# Minibinder mutations against a Bacillaceae antibiotic biosynthesis monooxygenase family protein

Target sequence: MVTEQATLIIKQDLVSEFVVAIGEAFPLLINNAGYLSHQLMQSIEFPNHFLLIVQWATLEDHVNGFIGSSQFSKWEQRIKHFFSEEPTVLHYYMIQ

Starting binder, 84 residues: DEFLKKYDFGIHDKEFLEKILSKLSENERKVFKDVVKAAFNGEVKSLKELKKLIRKKMKEYGVDDSQRRRLIIILTVVVVGANQ

Structure prediction before any mutation:
Amino acid sequence: MVTEQATLIIKQDLVSEFVVAIGEAFPLLINNAGYLSHQLMQSIEFPNHFLLIVQWATLEDHVNGFIGSSQFSKWEQRIKHFFSEEPTVLHYYMIQ
Amino acid sequence: DEFLKKYDFGIHDKEFLEKILSKLSENERKVFKDVVKAAFNGEVKSLKELKKLIRKKMKEYGVDDSQRRRLIIILTVVVVGANQ
Repeated sequence: MVTEQATLIIKQDLVSEFVVAIGEAFPLLINNAGYLSHQLMQSIEFPNHFLLIVQWATLEDHVNGFIGSSQFSKWEQRIKHFFSEEPTVLHYYMIQ
Repeated sequence: DEFLKKYDFGIHDKEFLEKILSKLSENERKVFKDVVKAAFNGEVKSLKELKKLIRKKMKEYGVDDSQRRRLIIILTVVVVGANQ
């Protein structure tokens, strides 16, 4: 299991619209092989900052599967105009 | 692929890397290879520098900006993970 962490910084005047749009776009993320779960979290200190946390069965399911798909292209079309900065996307293994 | 043999990609097996390359266009592969080479030569010292280099190489090879986020995600995994 691999955790994707996406740090999303949203244009300040578009935060409410972003939350609606990404909510409507989540089926594009959910309907992929290896998707397990996600959480969208908003920063308390900086309300235009978000963390999208996604659990994937494998790194390949995210990087080769979703990122390489037309689903990702549609996801980008729905949400990329909200970003004030290039998102940072990193991956983590669970450590127990 | 001969290019993949030139470098130690650490935790990434050859099959994973070949699947990545197979989904890239010819010009996207040129970006990939130039960025990997620069990173292994010690020319990339941070994620910010990696993103800047990727954008520079995309412009150099005429890769459409719509591919920027995909290439940044892919190359961060490949380059940063391999340096471990």

The site on the target combined a helical stretch, including L59, E60, V63, N64, I67, F72 and E76, with the loop residues E86 and P87 and the strand from T88 to H91. The binder's helix 2 lay against target residues 59 to 64, helix 4 reached E86 and T88, and helix 5 spanned the helical and strand portions.

All structures and effects described here are model predictions, untested by experiment. Each design was built on the best one so far, called the incumbent, and compared with it. Mutations always refer to the binder.

## Design 1: Q67→E

The binder's Q67, in helix 5, had no consistent contact with the target. Here Q67→E kept predicted binding steady, and the incumbent stayed. The glutamate found no partner either, which probably explains why the added charge mattered so little.

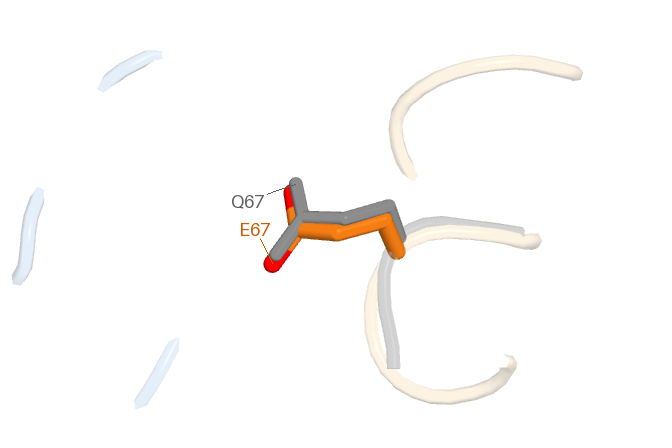
Q67→E, with the old side chain gray and the new one orange; target residues are blue in close-ups, but none is near enough to appear here. Dashes in these pictures mark polar contacts in a single prediction; some don't hold up in repeat predictions, and the text doesn't count them.

## Design 2: F16→T, K51→N, R69→G

In helix 2, F16 rested against the target's L59, E60, V63 and N64. K51, in helix 4, touched target E86 and hydrogen-bonded to T88. R69, in helix 5, lay along target F72, E76 and P87, forming a salt bridge with E76.

When introduced together, these mutations severely impaired predicted binding and were dropped. The binder could no longer be placed reliably, so the new contacts were unknown. Shortening all three side chains plausibly removed too much of the interface, though their individual shares could not be separated.

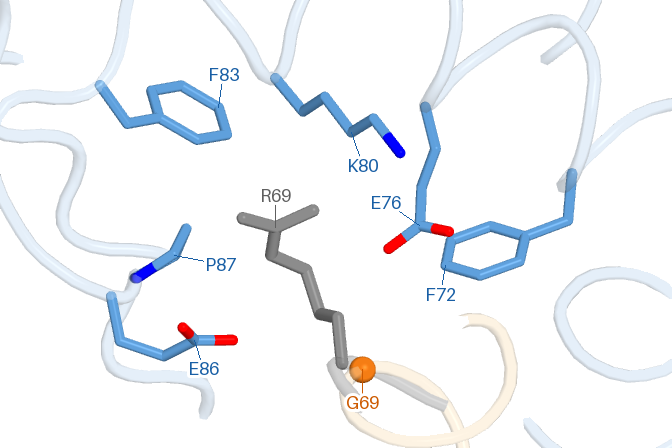
R69→G near target F72, E76, E86 and P87.

## Design 3: K19→S, R70→I, I74→L

Three changes were made: K19→S in helix 2, and R70→I and I74→L in helix 5. K19 grazed the target's N64, and I74 grazed its V63. R70 leaned on target I67 and F72 and hydrogen-bonded to S73 and the I67 backbone.

The predicted outcome for binding was a decline, so the incumbent remained. S19 hydrogen-bonded to target N64, L74 settled against V63, and I70 touched I67, G68 and F72 without hydrogen bonds. Binder F16 lost target N64, while R69 exchanged F72 for E86. Losing two positive charges near an acidic site may have outweighed the new contacts.

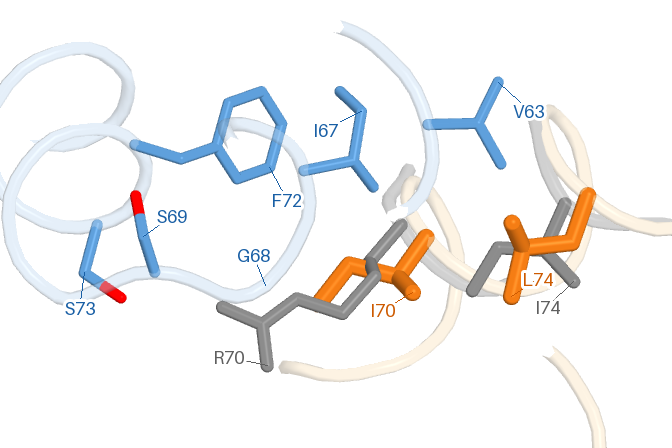
R70→I and I74→L beside target V63, I67, F72 and S73.

## Design 4: I20→M

I20, in helix 2, sat against the target's V63. Relative to the incumbent, I20→M made the predicted interaction weaker and was discarded. Methionine only brushed target V63 and N64, and binder R69 slipped off target F72. The compact, branched isoleucine probably fitted the valine better than a flexible chain did.

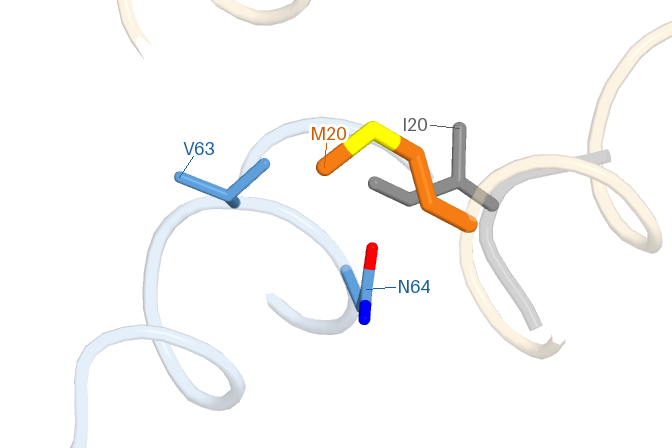
I20→M next to target V63 and N64.

## Design 5: K19→E, L47→Y, R69→E

K19 lightly touched the target's N64, and L47, in helix 4, lightly touched its T88. R69 held its salt bridge to target E76 and its contacts with F72 and P87. The form carrying K19→E, L47→Y and R69→E was predicted to grip the target far less tightly and was set aside.

E19 gained a hydrogen bond to target N64 and Y47 pressed against T88, but E69 kept only P87. Binder K51 lost target E86 and T88, and R70 lost its bond to the I67 backbone. Placing a negative charge near the target's E76 and E86 was a likely cause, although that mutation was not isolated.

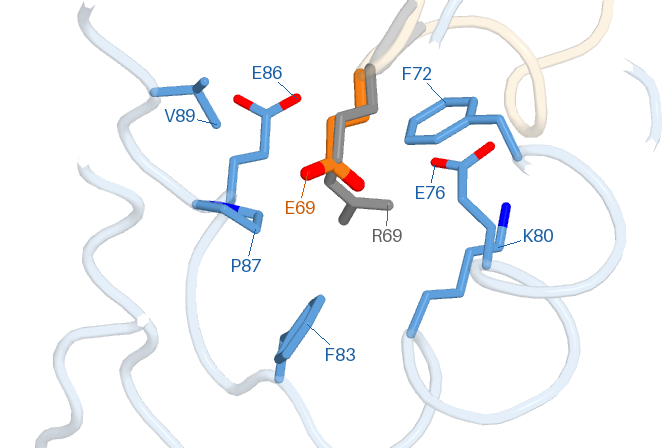
R69→E among target F72, E76, E86 and P87.

## Design 6: R70→K

R70 contacted the target's I67 and F72, with hydrogen bonds to S73 and the I67 backbone. Here R70→K left predicted binding about level, and arginine was retained.

Of those contacts, lysine kept only the packing against I67. Binder K19 gained a salt bridge to target E60, while F16 lost N64. The arginine's hydrogen bonds therefore seemed dispensable, at least with another long, positive side chain in its place.

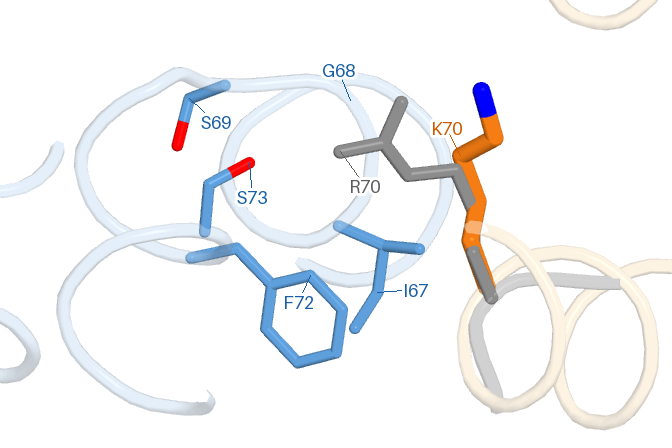
R70→K beside target I67, F72 and S73.

## Design 7: R70→W

The same arginine, lying between the target's I67, F72 and S73, was replaced with tryptophan. When introduced into this binder, R70→W impaired predicted binding and was not kept.

The ring met target I67 and G68 but made no hydrogen bonds, and binder K19 again paired with target E60. Since lysine had also given up those bonds, the lost charge or the ring's rigid bulk was the more likely explanation.

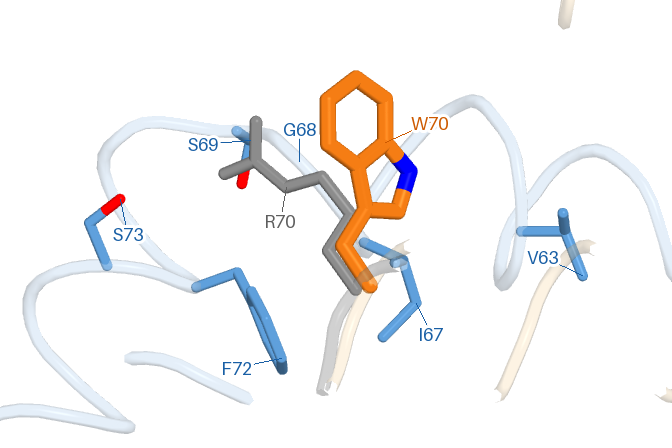
R70→W near target I67, G68, F72 and S73.

## Design 8: K23→Y

A change was made in helix 2: K23→Y, where the lysine hydrogen-bonded to the backbone of the target's N64. The predicted outcome for binding was an improvement, and this design became the incumbent.

Y23 hydrogen-bonded to the target's V63 backbone and lay against N64 and G68. Binder K19 moved onto target N64 and I73 onto F72, although R69 lost F72. Glycine leaves a helix surface exposed, and a flat ring with a hydroxyl probably suited it by offering both cover and a backbone hydrogen bond.

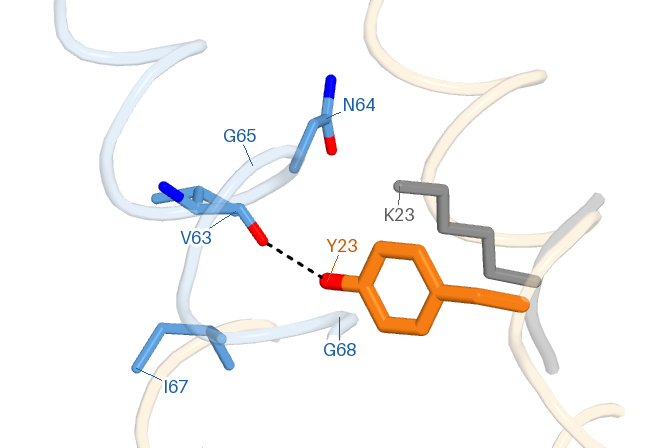
K23→Y against target V63, N64 and G68.

## Design 9: I72→M

I72, in helix 5, rested on the target's E86. Relative to the incumbent, I72→M made the predicted interaction neither stronger nor weaker, so it was not adopted here. Methionine made the same contact, suggesting that either nonpolar shape could lie along the glutamate.

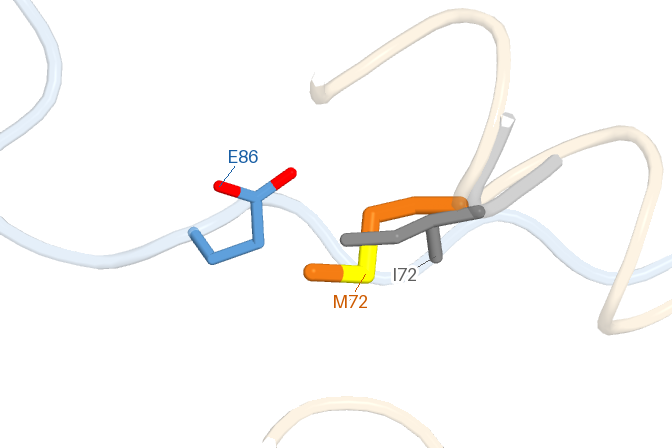
I72→M beside target E86.

## Design 10: K19→T, I20→T, Y23→I

Along helix 2, K19 touched the target's N64, I20 touched V63, and Y23 covered N64 and G68 while bonding to the V63 backbone. The K19→T, I20→T, Y23→I form was expected to grip less tightly, leaving the incumbent in place.

T19 still met target N64 and T20 hydrogen-bonded to it, but I23 only skimmed the tyrosine's former partners. Binder R69 regained target F72 as I73 lost it, and I74 reached target I67. Thinner packing around V63 and G68 may have caused the decline, but no single mutation could be blamed.

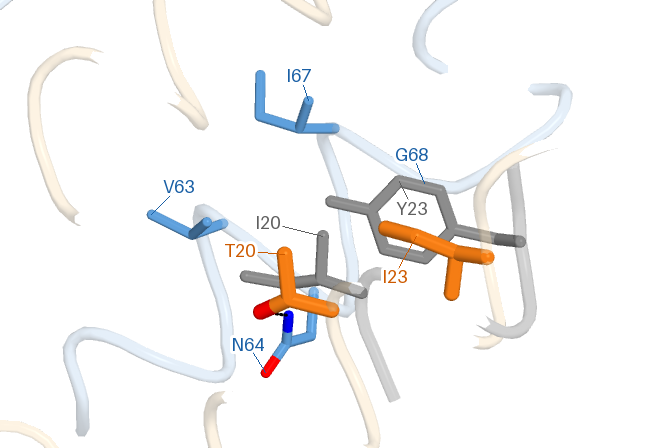
Y23→I and I20→T facing target V63, N64 and G68.

## Design 11: G81→K

G81, late in helix 5, had no lasting contact with the target. Here G81→K kept computed binding steady and was not carried forward. The lysine also stayed clear of the target, so its charge apparently had nothing to pair with.

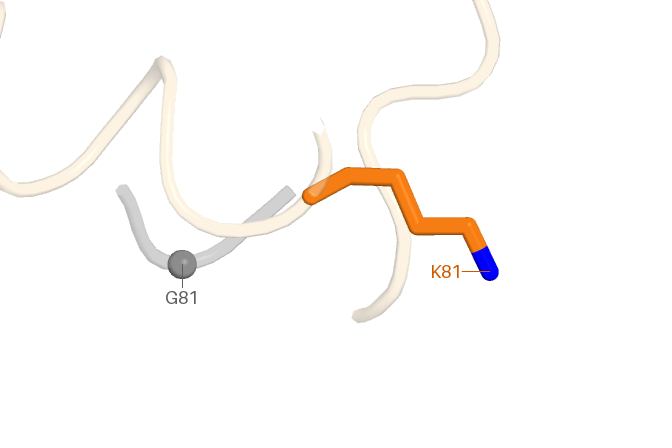
G81→K, with the old binder overlaid on the new pose and no target residue near enough to draw.

## Design 12: R55→L

In the incumbent, R55 in helix 4 formed a salt bridge with the target's E86. When introduced into this binder, R55→L had no clear effect on predicted binding, and R55 stayed. Leucine made no stable target contact. The bridge may have been redundant, since binder R68 was also placed to pair with E86.

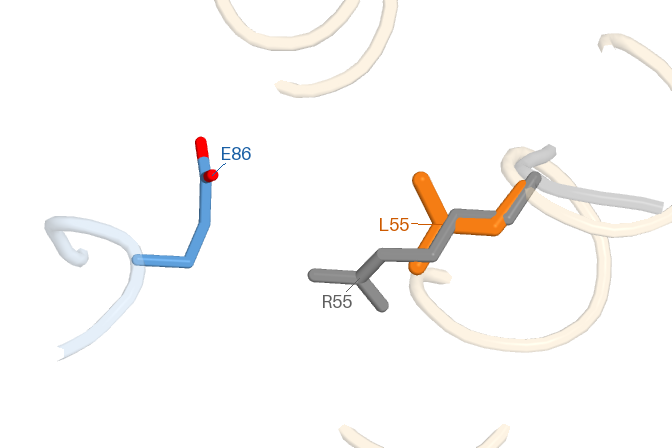
R55→L near target E86.

## Design 13: Y23→S

The next change was Y23→S, at the ring that covered the target's N64 and G68 and bonded to its V63 backbone. The predicted outcome for binding was a decline, and tyrosine was kept.

Serine no longer engaged the target. Binder K19 also lost target N64, I20 lost V63, and R70 lost its bond to the I67 backbone. A hydroxyl alone seemed insufficient without the ring's reach and surface.

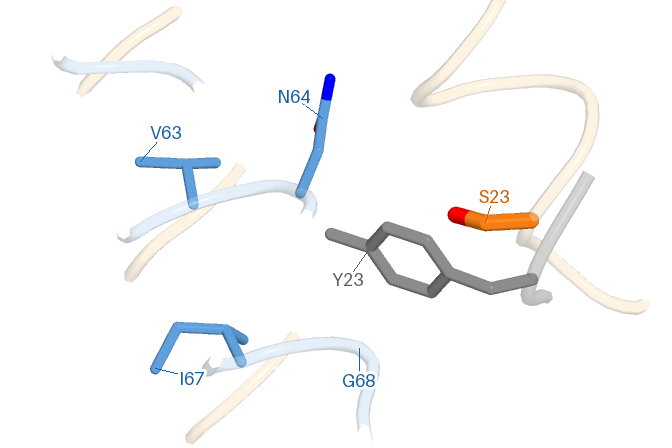
Y23→S opposite target V63, N64 and G68.

## Design 14: K51→H, I72→M, V77→T

K51 and I72 both touched the target's E86, and K51 also hydrogen-bonded to T88. V77, in helix 5, made only glancing contact with target L59, V63 and H91. Relative to the incumbent, K51→H, I72→M and V77→T together made the predicted interaction stronger. All three were carried forward in the new incumbent.

H51 and M72 both rested on target E86, the T88 bond disappeared, and T77 sat more firmly against L59 and H91. I72→M had been neutral alone, so the gain probably involved the other mutations or the combination. Threonine's small, partly polar side chain may have suited a spot bordered by leucine and histidine.

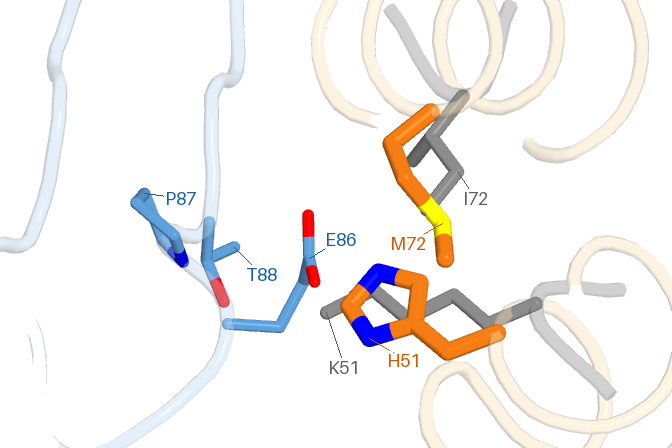
K51→H and I72→M around target E86, P87 and T88.

## Design 15: Y23→T, R55→Y, R69→Y

Y23 bonded to the target's V63 backbone and covered G68, while R55 paired with E86. R69 now lay against target F72, E76, F83 and P87, with salt bridges to E76 and E86. The Y23→T, R55→Y, R69→Y form was predicted to grip far less tightly and was abandoned.

T23 and Y55 were out of regular contact, and Y69 touched target K80, F83 and P87 without salt bridges. Binder K19 lost target N64, R70 lost a bond to the S69 backbone, and D13 left the like-charged E60. Given the earlier single mutations, positions 23 and 69 were likelier causes than 55.

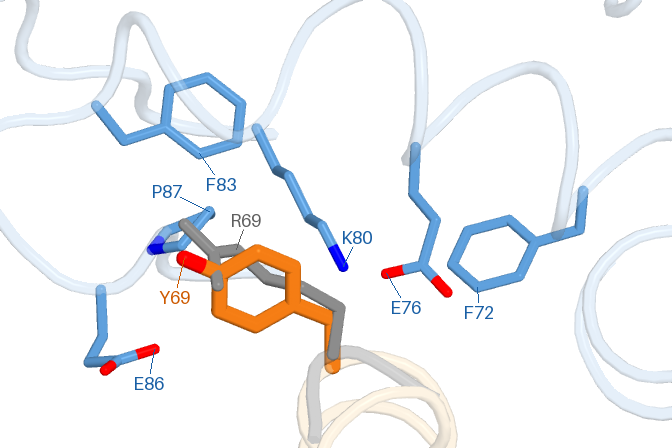
R69→Y among target E76, K80, F83, E86 and P87.

## Design 16: F16→Y

F16 lay against the target's L59, E60, V63 and N64. Here F16→Y lowered predicted binding, and the incumbent stood. Tyrosine kept the other contacts but lost L59. Its hydroxyl may have been poorly accommodated beside that nonpolar side chain, shifting the ring.

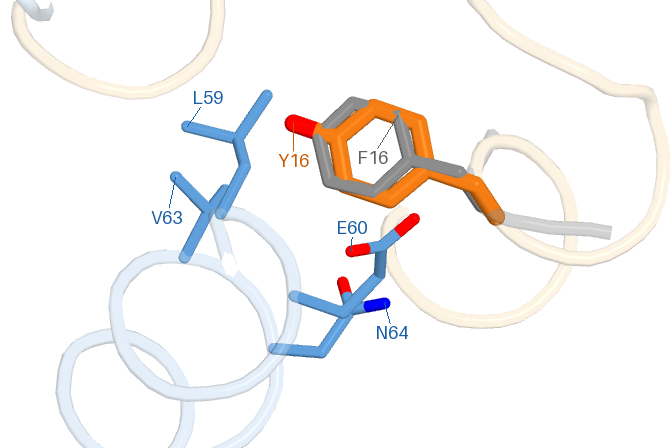
F16→Y beside target L59, E60, V63 and N64.

## Design 17: F16→V

The same phenylalanine, spanning the target's L59, E60, V63 and N64, was replaced with valine. When introduced into this binder, F16→V impaired predicted binding and was dropped. Valine lost L59 and V63 and only grazed E60 and N64. It was presumably too short to fill the ring's space.

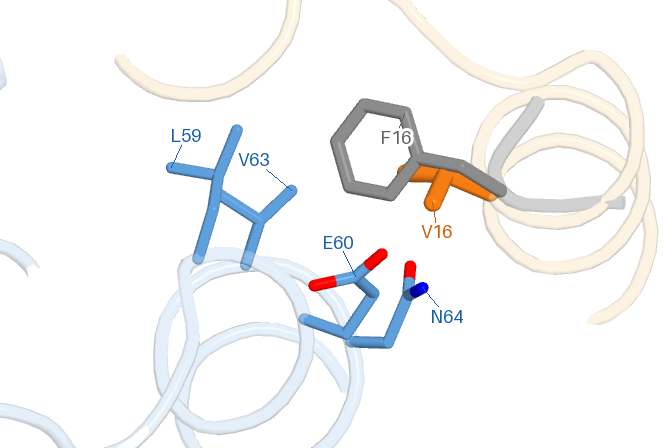
F16→V facing target L59, E60, V63 and N64.

## The best design

Design 14 was the best overall, carrying K23→Y, K51→H, I72→M and V77→T. It was predicted to bind far better than the starting binder, and its interface was modelled with confidence.

Final binder: DEFLKKYDFGIHDKEFLEKILSYLSENERKVFKDVVKAAFNGEVKSLKELHKLIRKKMKEYGVDDSQRRRLMIILTTVVVGANQ

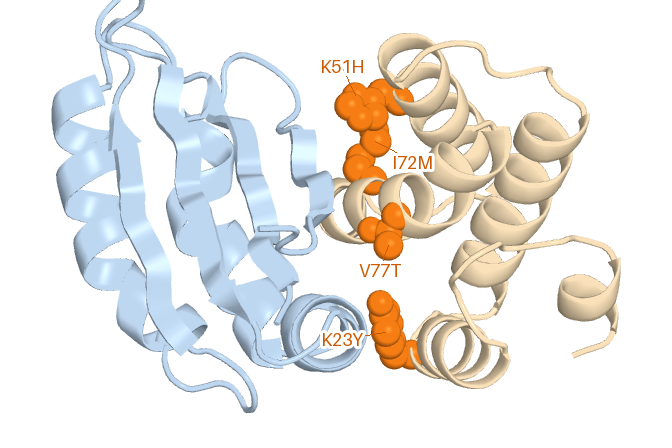
The final complex, with the target pale blue, the binder pale orange and the side chains that differ from the start as orange spheres.

## What the target wants from a binder

Against the target's L59 to G68 stretch, the predictions favored phenylalanine at binder position 16, isoleucine at 20 and tyrosine at 23. Together these supplied close packing and a backbone hydrogen bond. Smaller residues at 16 or 23, a hydroxyl on the ring at 16, and methionine at 20 all fared worse.

Near the target's E76 and E86, the predictions favored arginine at binder position 69. Every design replacing it fell sharply, although each included other mutations. Position 70 accepted arginine or lysine but disfavored tryptophan. Binder R68 and I73 also contributed contacts but were never varied.

H51 and T77 were favored as part of a combination, while positions 55, 67, 72 and 81 tolerated the single mutations tried. Overall, the predictions favored keeping the rings of helix 2 and the positive side chains of helix 5, and avoiding acidic residues opposite the target's E76 and E86.